# A helical minibinder against a CS domain

The target is a CS domain-containing protein from Clupeocephala, a large group of bony fishes, and the sequence used here may be a single domain of it. The site is a face of beta strands bearing aromatic, aliphatic and polar side chains, bordered by loops rich in lysine and arginine.

Target sequence: MNKPKIVRPEESQPAHALWFDRKKYVTINFMVQKPKDVQVDIQTDKMILCCKNDTDDVYYNELYFYDKVQIYDSRERVYDRTINILLRKIKPDYAWPRLQKDPAKILTTGETGSMKKMRERKSTIDTWT

The binder has 74 residues and meets this site with two helices. Helix 1 lies against the strands, while helix 2 runs beside a basic loop.

Starting design: QNYDGDYEGLSPSEIREKKLEARFMSMLFRLTRGLERMAAGPAGRAAAERIFDRLDDEAEREYLRQRDAIRAAQ

The two are predicted to dock like this:
Amino acid sequence: MNKPKIVRPEESQPAHALWFDRKKYVTINFMVQKPKDVQVDIQTDKMILCCKNDTDDVYYNELYFYDKVQIYDSRERVYDRTINILLRKIKPDYAWPRLQKDPAKILTTGETGSMKKMRERKSTIDTWT
Amino acid sequence: QNYDGDYEGLSPSEIREKKLEARFMSMLFRLTRGLERMAAGPAGRAAAERIFDRLDDEAEREYLRQRDAIRAAQ
């Protein structure tokens, strides 16, 4: 492993994370306003985020994924109000019941939202509206 | 990490492939934002997932077709 290592800051807080399970991907939105100094490390079984917001609050998240991802097909994008993570699942069409492997870790990360992620494949062709 | 601008030492076909992958990744992020917006709206999560699963597949098939064409021309 020759990548630069992200160092955990002495003082930090987890960013709130909303996540979404898709057939081939899992996406994560870290809610951070005008992120700066962004460091993201995506590995097969985990990711680390370290950044600051526009008022210099320091955010740090270490997430061990429910299942493995393909790191070469995974990416991040930084936006004005969020950091978006796209994770390519090793097992497409296998719904993750939760974002993190250890359910106890959910209490310590600020993760919210789609914890009940279950994708059902219905054969109905409906347009929205 | 060299994806965004370090093409030094790469062949022309390697550069084309890296640029193609960058465009594909940008498309996937746009689809992600569209999915999130549709899922939050009146159509609901299940309909958004069905539509964007199909769009993901279409984008990937086109990416792979172009990547394979680049590799075959070497």

All structures and binding effects described here come from computation, with nothing measured experimentally. Each trial alters the working design, meaning the best variant so far, and is judged against it.

## Helix 2 and the basic loop

Trial 1 makes the substitution D57A in helix 2, where the binder's Asp57 forms salt bridges with target Lys23 and Lys24. Predicted affinity is far lower, and the variant cannot be placed reliably on the target. Alanine has no charge to offer the lysines, which probably accounts for the loss. Asp57 stays.

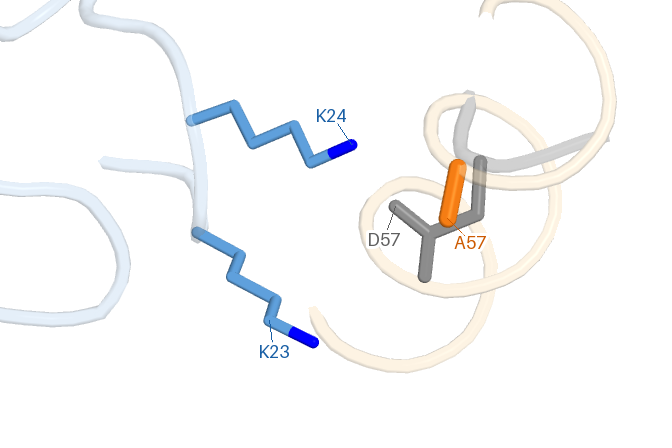
D57A beside target Lys23 and Lys24, with the old side chain in gray, the new one in orange and target residues in blue. The close-ups each come from a single predicted structure, whose polar contacts are dashed; a bond that most other predictions lack is treated as absent in the text.

Trial 2, D57R, replaces the same lysine-paired aspartate with arginine. The modelled interface deteriorates sharply, again without a dependable binding geometry, and the variant is dropped. Besides removing the salt bridges, arginine brings positive charge to a loop that presumably repels it.

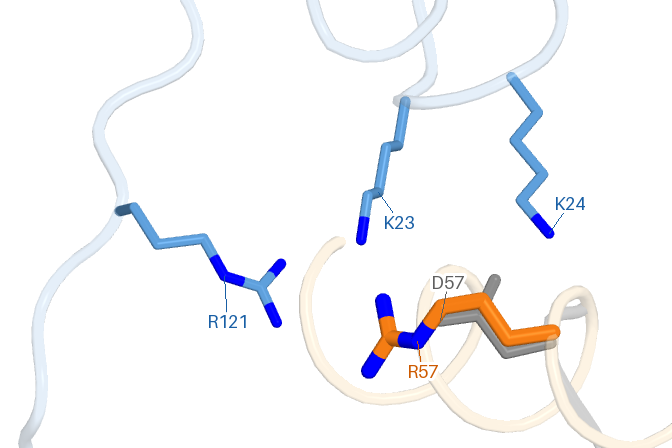
D57R with target Lys23, Lys24 and Arg121.

In trial 3, L28R+E60M alters both helices. Binder Leu28 rests against target Tyr25 and Leu86, and binder Glu60 pairs with target Lys24 and Arg88. Predicted affinity is lower, so neither substitution is kept. No trustworthy arrangement emerges, and the cost could come from putting charge on a hydrophobic patch, from losing the salt bridges, or from both.

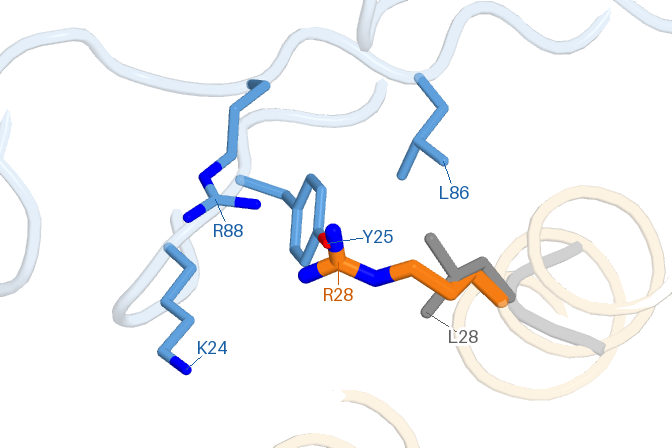
L28R with target Lys24, Tyr25, Leu86 and Arg88.

## The connecting loop and the neighbors of target Arg22

Trial 4 tests P42S in the loop between the binder's helices, where Pro42 has no persistent contact with the target. Predicted affinity is essentially unchanged. The binder shifts, but serine finds no lasting partner either, suggesting that the proline's rigidity matters little here. The working design keeps Pro42.

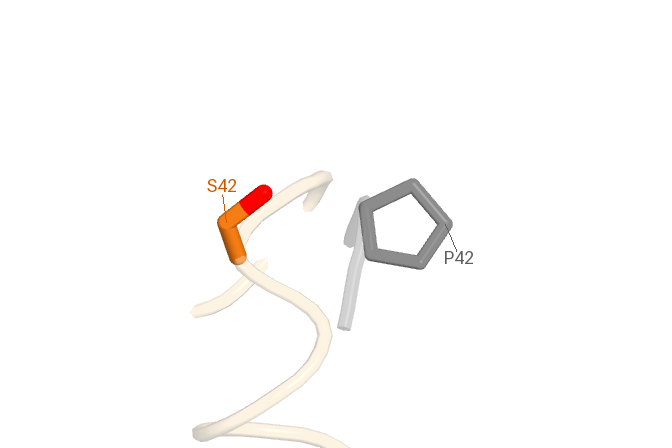
P42S, with no target residue near enough to draw.

Trial 5 combines L31R+T32I in helix 1. Leu31 only grazes target Arg22, whereas Thr32 hydrogen-bonds to that arginine and lies against target Thr27. The modelled interface holds about level, and the pair is not adopted. Arg31 has no regular partner, and Ile32 contacts target Thr27 and Leu86. Target Arg22 now touches binder Glu49 and forms a salt bridge with binder Asp53, which may offset the missing hydrogen bond.

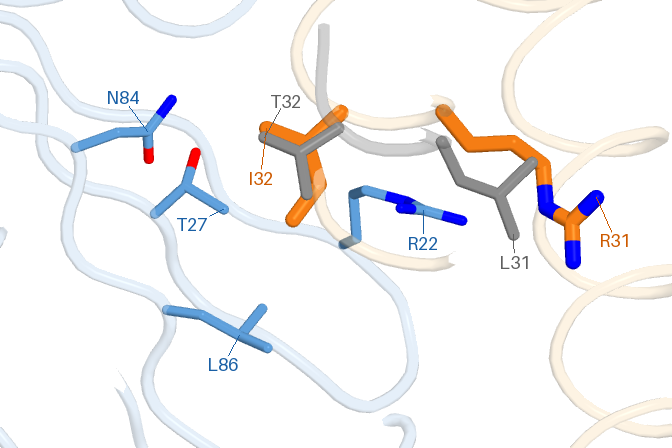
L31R+T32I with target Arg22, Thr27, Asn84 and Leu86.

Trial 6, D56Q, puts an amide in place of the helix 2 carboxylate that pairs with target Arg22. The result is a much lower predicted affinity and no well-defined complex. Glutamine can still hydrogen-bond, so the position seems to need aspartate's charge, its shorter reach, or both. Asp56 is retained.

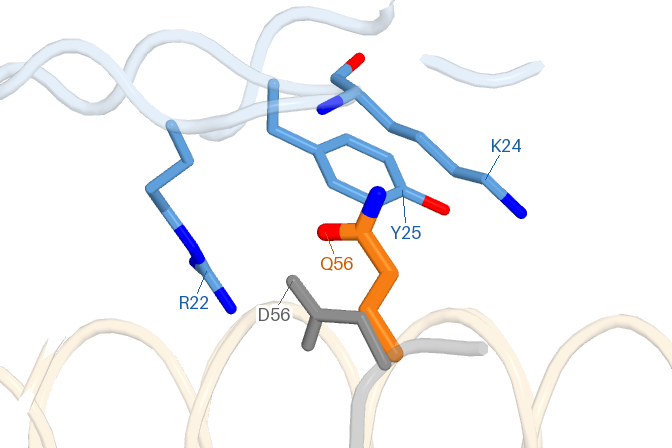
D56Q with target Arg22, Lys24 and Tyr25.

## Helix 1 on the strands

Trial 7 introduces F29Y+D53L. Binder Phe29 sits among target Arg75, Glu76, Arg77, Asn84 and Leu86, while binder Asp53 just brushes target Arg22 and Lys23. The modelled interface deteriorates severely, leaving the binder's placement uncertain, and both substitutions are discarded. The added hydroxyl may not fit the ring's close surroundings, although a leucine beside the basic loop could also contribute.

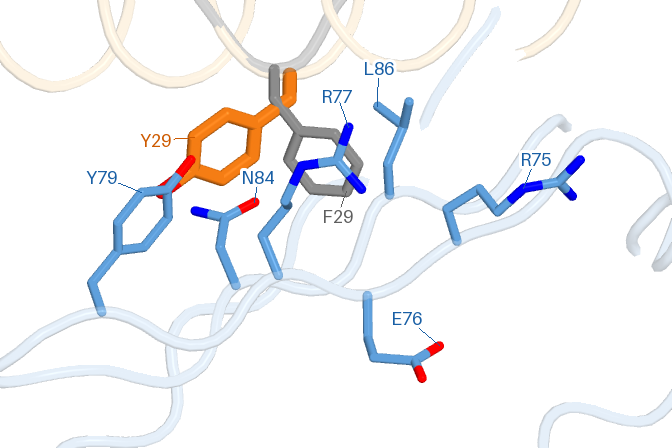
F29Y among target Arg75, Glu76, Arg77, Tyr79, Asn84 and Leu86.

One helical turn away, trial 8 makes M25L, where the binder's methionine lies along target Asp73 and Arg75. Predicted affinity falls a long way, and Met25 stays. There is no reliable complex to inspect, but a plausible reading is that branched leucine cannot follow a surface that suits the slender, flexible methionine.

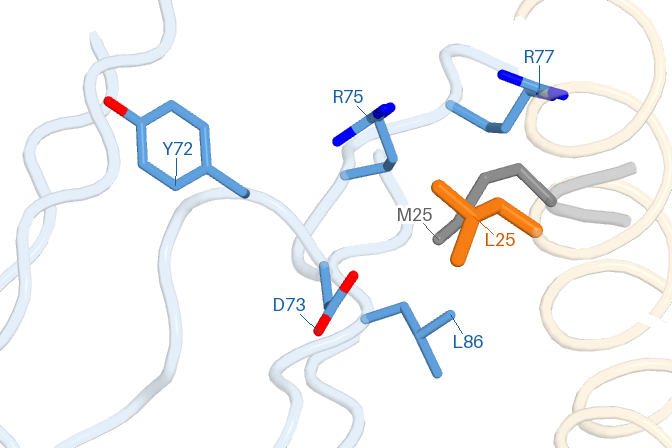
M25L with target Tyr72, Asp73, Arg75, Arg77 and Leu86.

## Along the acidic face of helix 2

Trial 9 is E49D+D56I. Binder Glu49 leans on target Phe20, and binder Asp56 forms its salt bridge with target Arg22. This variant has far lower predicted affinity and no settled position, so it is set aside. Given the result with D56Q, losing Asp56 could be explanation enough, and we learn little about E49D.

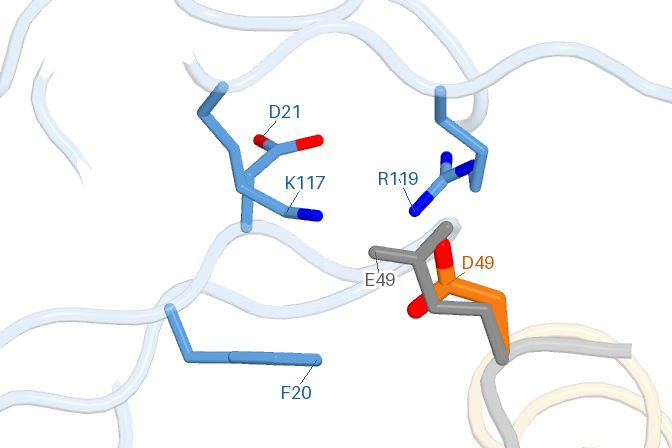
E49D with target Phe20, Asp21, Lys117 and Arg119.

In trial 10, A43F+E60Y adds aromatic rings at binder Ala43, a loop residue with no stable target contact, and at Glu60, the partner of target Lys24 and Arg88. The modelled interface deteriorates greatly, and the binding mode becomes unclear. Loss of the salt bridges is a likely cause, though the bulky loop residue may share the blame. Neither is carried forward.

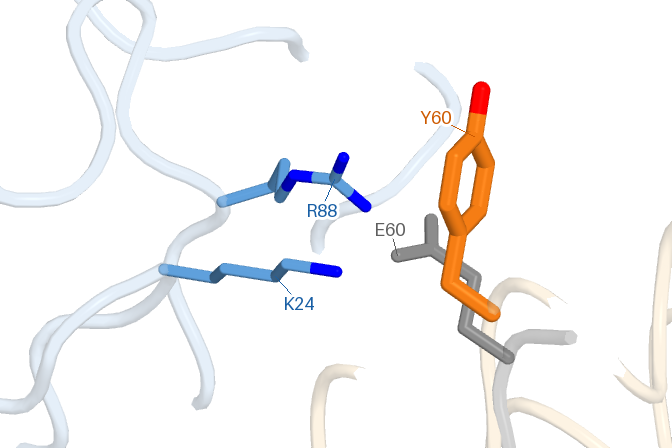
E60Y with target Lys24 and Arg88.

Trial 11, D53G, removes the binder side chain that lightly touches target Arg22 and Lys23. Predicted affinity hardly moves, and the working design stays as it is. Glycine makes no sustained contact. In this design Asp53 appears dispensable, unlike its salt-bridged neighbors Asp56 and Asp57, so the placement of a charge seems to matter more than the total.

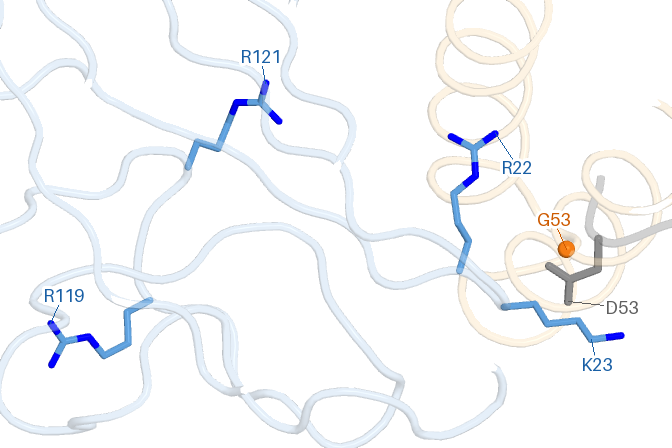
D53G with target Arg22, Lys23, Arg119 and Arg121.

Trial 12 makes R33K+E60H. Arg33 in helix 1 lies against target Tyr79, and binder Glu60 bridges target Lys24 and Arg88. Predicted affinity is much lower, with no convincing placement, and the pair is rejected. Histidine is probably a poor stand-in for a carboxylate, and lysine lacks the flat guanidinium group that suits an aromatic neighbor, but these effects cannot be separated.

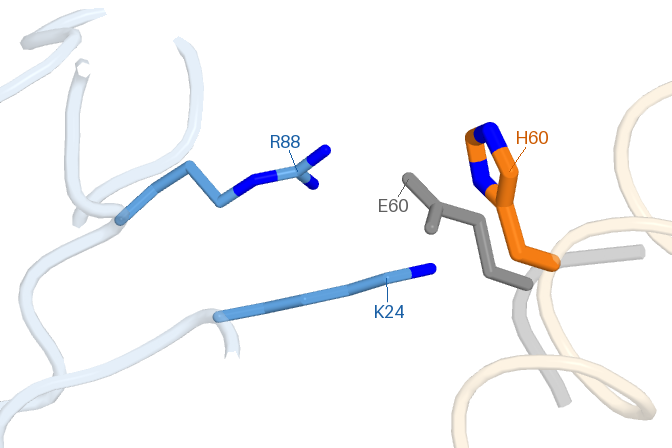
E60H with target Lys24 and Arg88.

Trial 13, L28V+E60I, shortens the binder leucine that contacts target Tyr25 and Leu86 and replaces the same bridging glutamate with a hydrophobic residue. The modelled interface deteriorates and its geometry is unresolved, so Leu28 and Glu60 remain. Valine may fall short of the patch. Every variant lacking Glu60 has fared worse, which argues for an acid there, although each carries a second substitution.

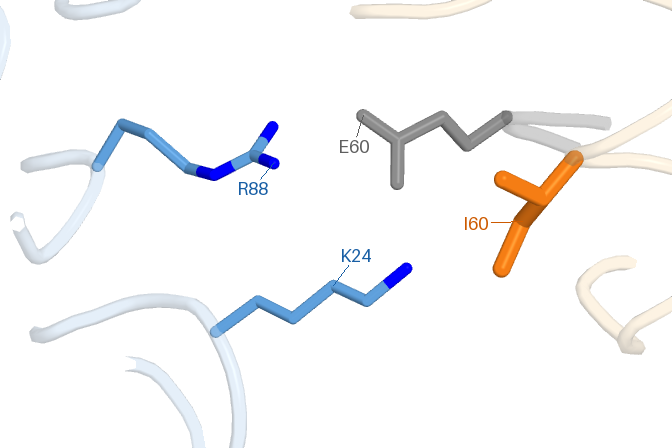
E60I with target Lys24 and Arg88.

## Target Phe20 and the middle of the site

Trial 14 brings together L35W+E49D. Leu35 in helix 1 contacts target Phe20 and Arg22, and Glu49 in helix 2 touches that same phenylalanine. Predicted affinity is far higher, and this variant becomes the working design.

Trp35 keeps the leucine's partners, while Asp49 makes no consistent contact. The binder repositions: its Glu36 now meets target Phe20, its Arg45 hydrogen-bonds to the backbone of target Asp21, and the backbone of its Phe52 hydrogen-bonds to target Arg22. Binder Thr32 loses its bond to that arginine. The broad indole plausibly covers the phenyl ring and arginine better than leucine does, with the shorter aspartate making room, but neither substitution is tested alone.

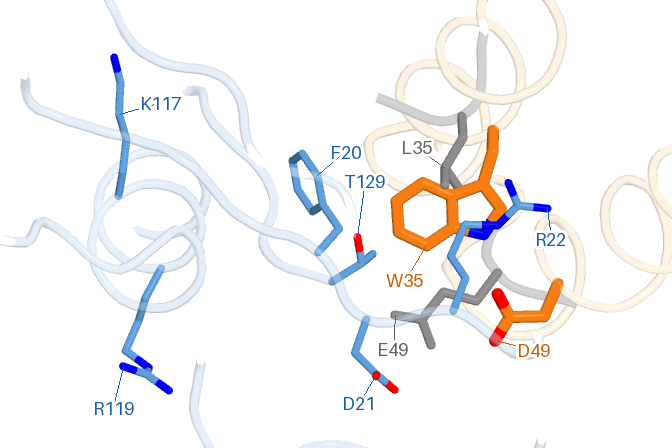
L35W+E49D with target Phe20, Asp21, Arg22 and nearby residues.

On this background, trial 15 makes F29L, exchanging the binder ring that contacts target Arg75, Glu76, Arg77, Asn84 and Leu86 for a smaller aliphatic group. The modelled interface deteriorates badly, and Phe29 is kept. Leu29 reaches only target Tyr79 and Asn84. As the binder moves, its Met25 leaves target Asp73 for Glu76, Arg77 and Leu86, its Thr32 comes off target Thr27, and its Glu36 loses a hydrogen bond to target Asn29. The phenyl ring seems to hold helix 1 in register.

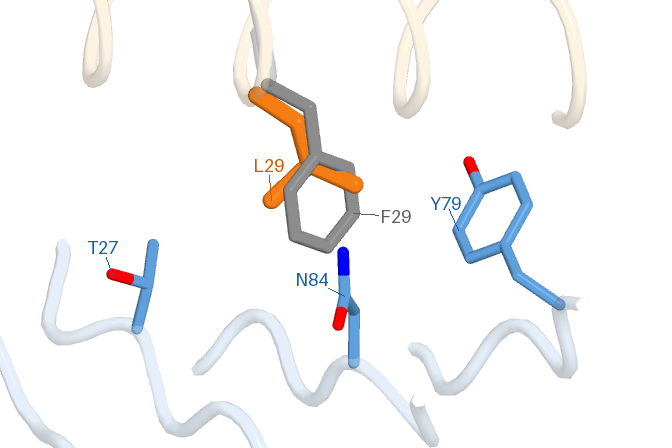
F29L with target Thr27, Tyr79 and Asn84.

Trial 16 tests T32Q, where the binder's threonine now only rests against target Thr27. Predicted affinity is higher, and the substitution joins the working design. Gln32 preserves that packing and adds hydrogen bonds to target Arg22 and Thr27. Its longer side chain probably delivers a polar group to partners that threonine does not bond with in this arrangement, something the isoleucine tried earlier could not offer.

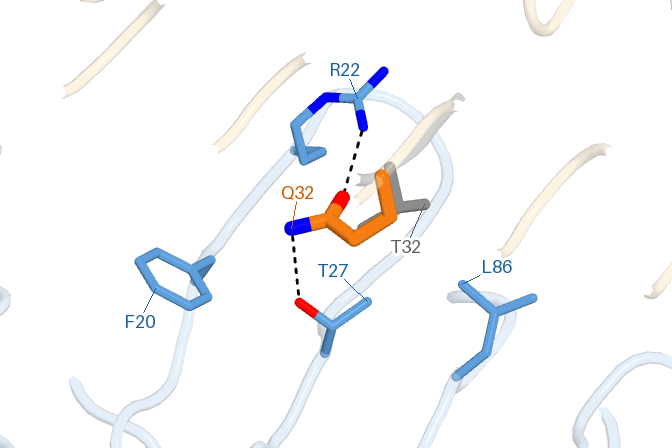
T32Q with target Phe20, Arg22, Thr27 and Leu86.

## The edge around target Arg75

Trial 17, E21H, replaces the helix 1 glutamate that forms a salt bridge with target Arg75. The modelled interface improves, and the histidine is carried forward. With a shift of the binder, His21 settles against target Tyr72 and hydrogen-bonds to target Asp73. A ring that can both pack and donate a hydrogen bond apparently suits this edge better than the original charge pair.

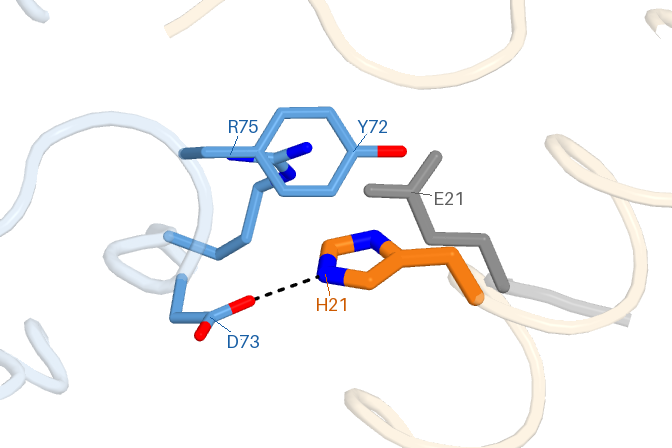
E21H with target Tyr72, Asp73 and Arg75.

Trial 18 makes Q1Y at the binder's amino terminus, where glutamine has only glancing contact with target Lys3, Asp41 and Ile42. There is no appreciable change in predicted affinity, and Gln1 stays. Tyrosine merely skims target Glu76, so the terminus probably contributes little with either residue.

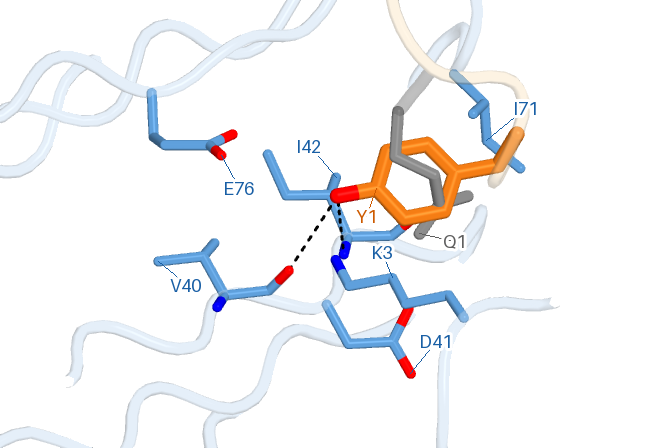
Q1Y with target Lys3, Asp41, Ile42, Glu76 and nearby residues.

## The whole interface

The best design in the series is the one from trial 17, carrying E21H+T32Q+L35W+E49D. Its predicted affinity is far higher than that of the starting design, and its interface is modelled with confidence.

Final design: QNYDGDYEGLSPSEIREKKLHARFMSMLFRLQRGWERMAAGPAGRAAADRIFDRLDDEAEREYLRQRDAIRAAQ

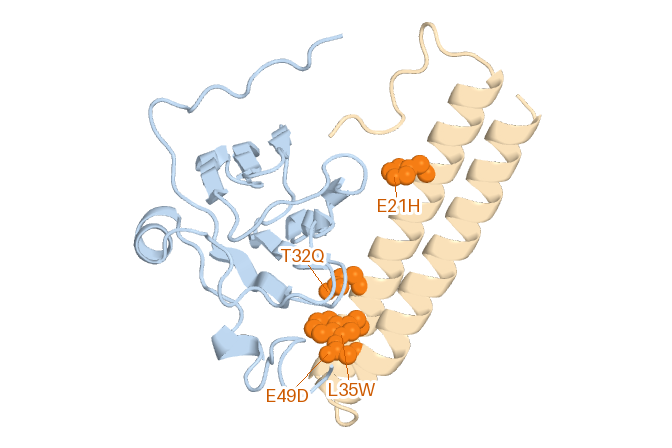
The final complex, with the target in pale blue, the binder in pale orange and the side chains that differ from the start as orange spheres.

Across the strands, the predictions favor closely fitted hydrophobic side chains on helix 1: Met25 against target Asp73 and Arg75, Leu28 on target Tyr25 and Leu86, and Phe29 in the middle of the face. Hydrophobicity alone is not enough, since leucine at either 25 or 29 greatly lowers predicted affinity.

Around that core, they favor side chains that combine packing with polar character. These are histidine at binder position 21 for target Tyr72 and Asp73, and glutamine at 32 for target Arg22 and Thr27. Tryptophan at 35, over target Phe20 and Arg22, is favored in combination with aspartate at 49.

On helix 2, the predictions favor carboxylates aimed at particular basic residues: Asp56 at target Arg22, Asp57 at target Lys23 and Lys24 and, on less direct evidence, Glu60 at target Lys24 and Arg88. Binder positions 1, 31, 42 and 53 tolerate the substitutions tried, although Asp53 pairs with target Arg22 in the final model and may matter more there. The changes to avoid, by these predictions, are neutralizing or reversing the acids at 56, 57 and 60 and reshaping the side chains that seat helix 1 on the strands.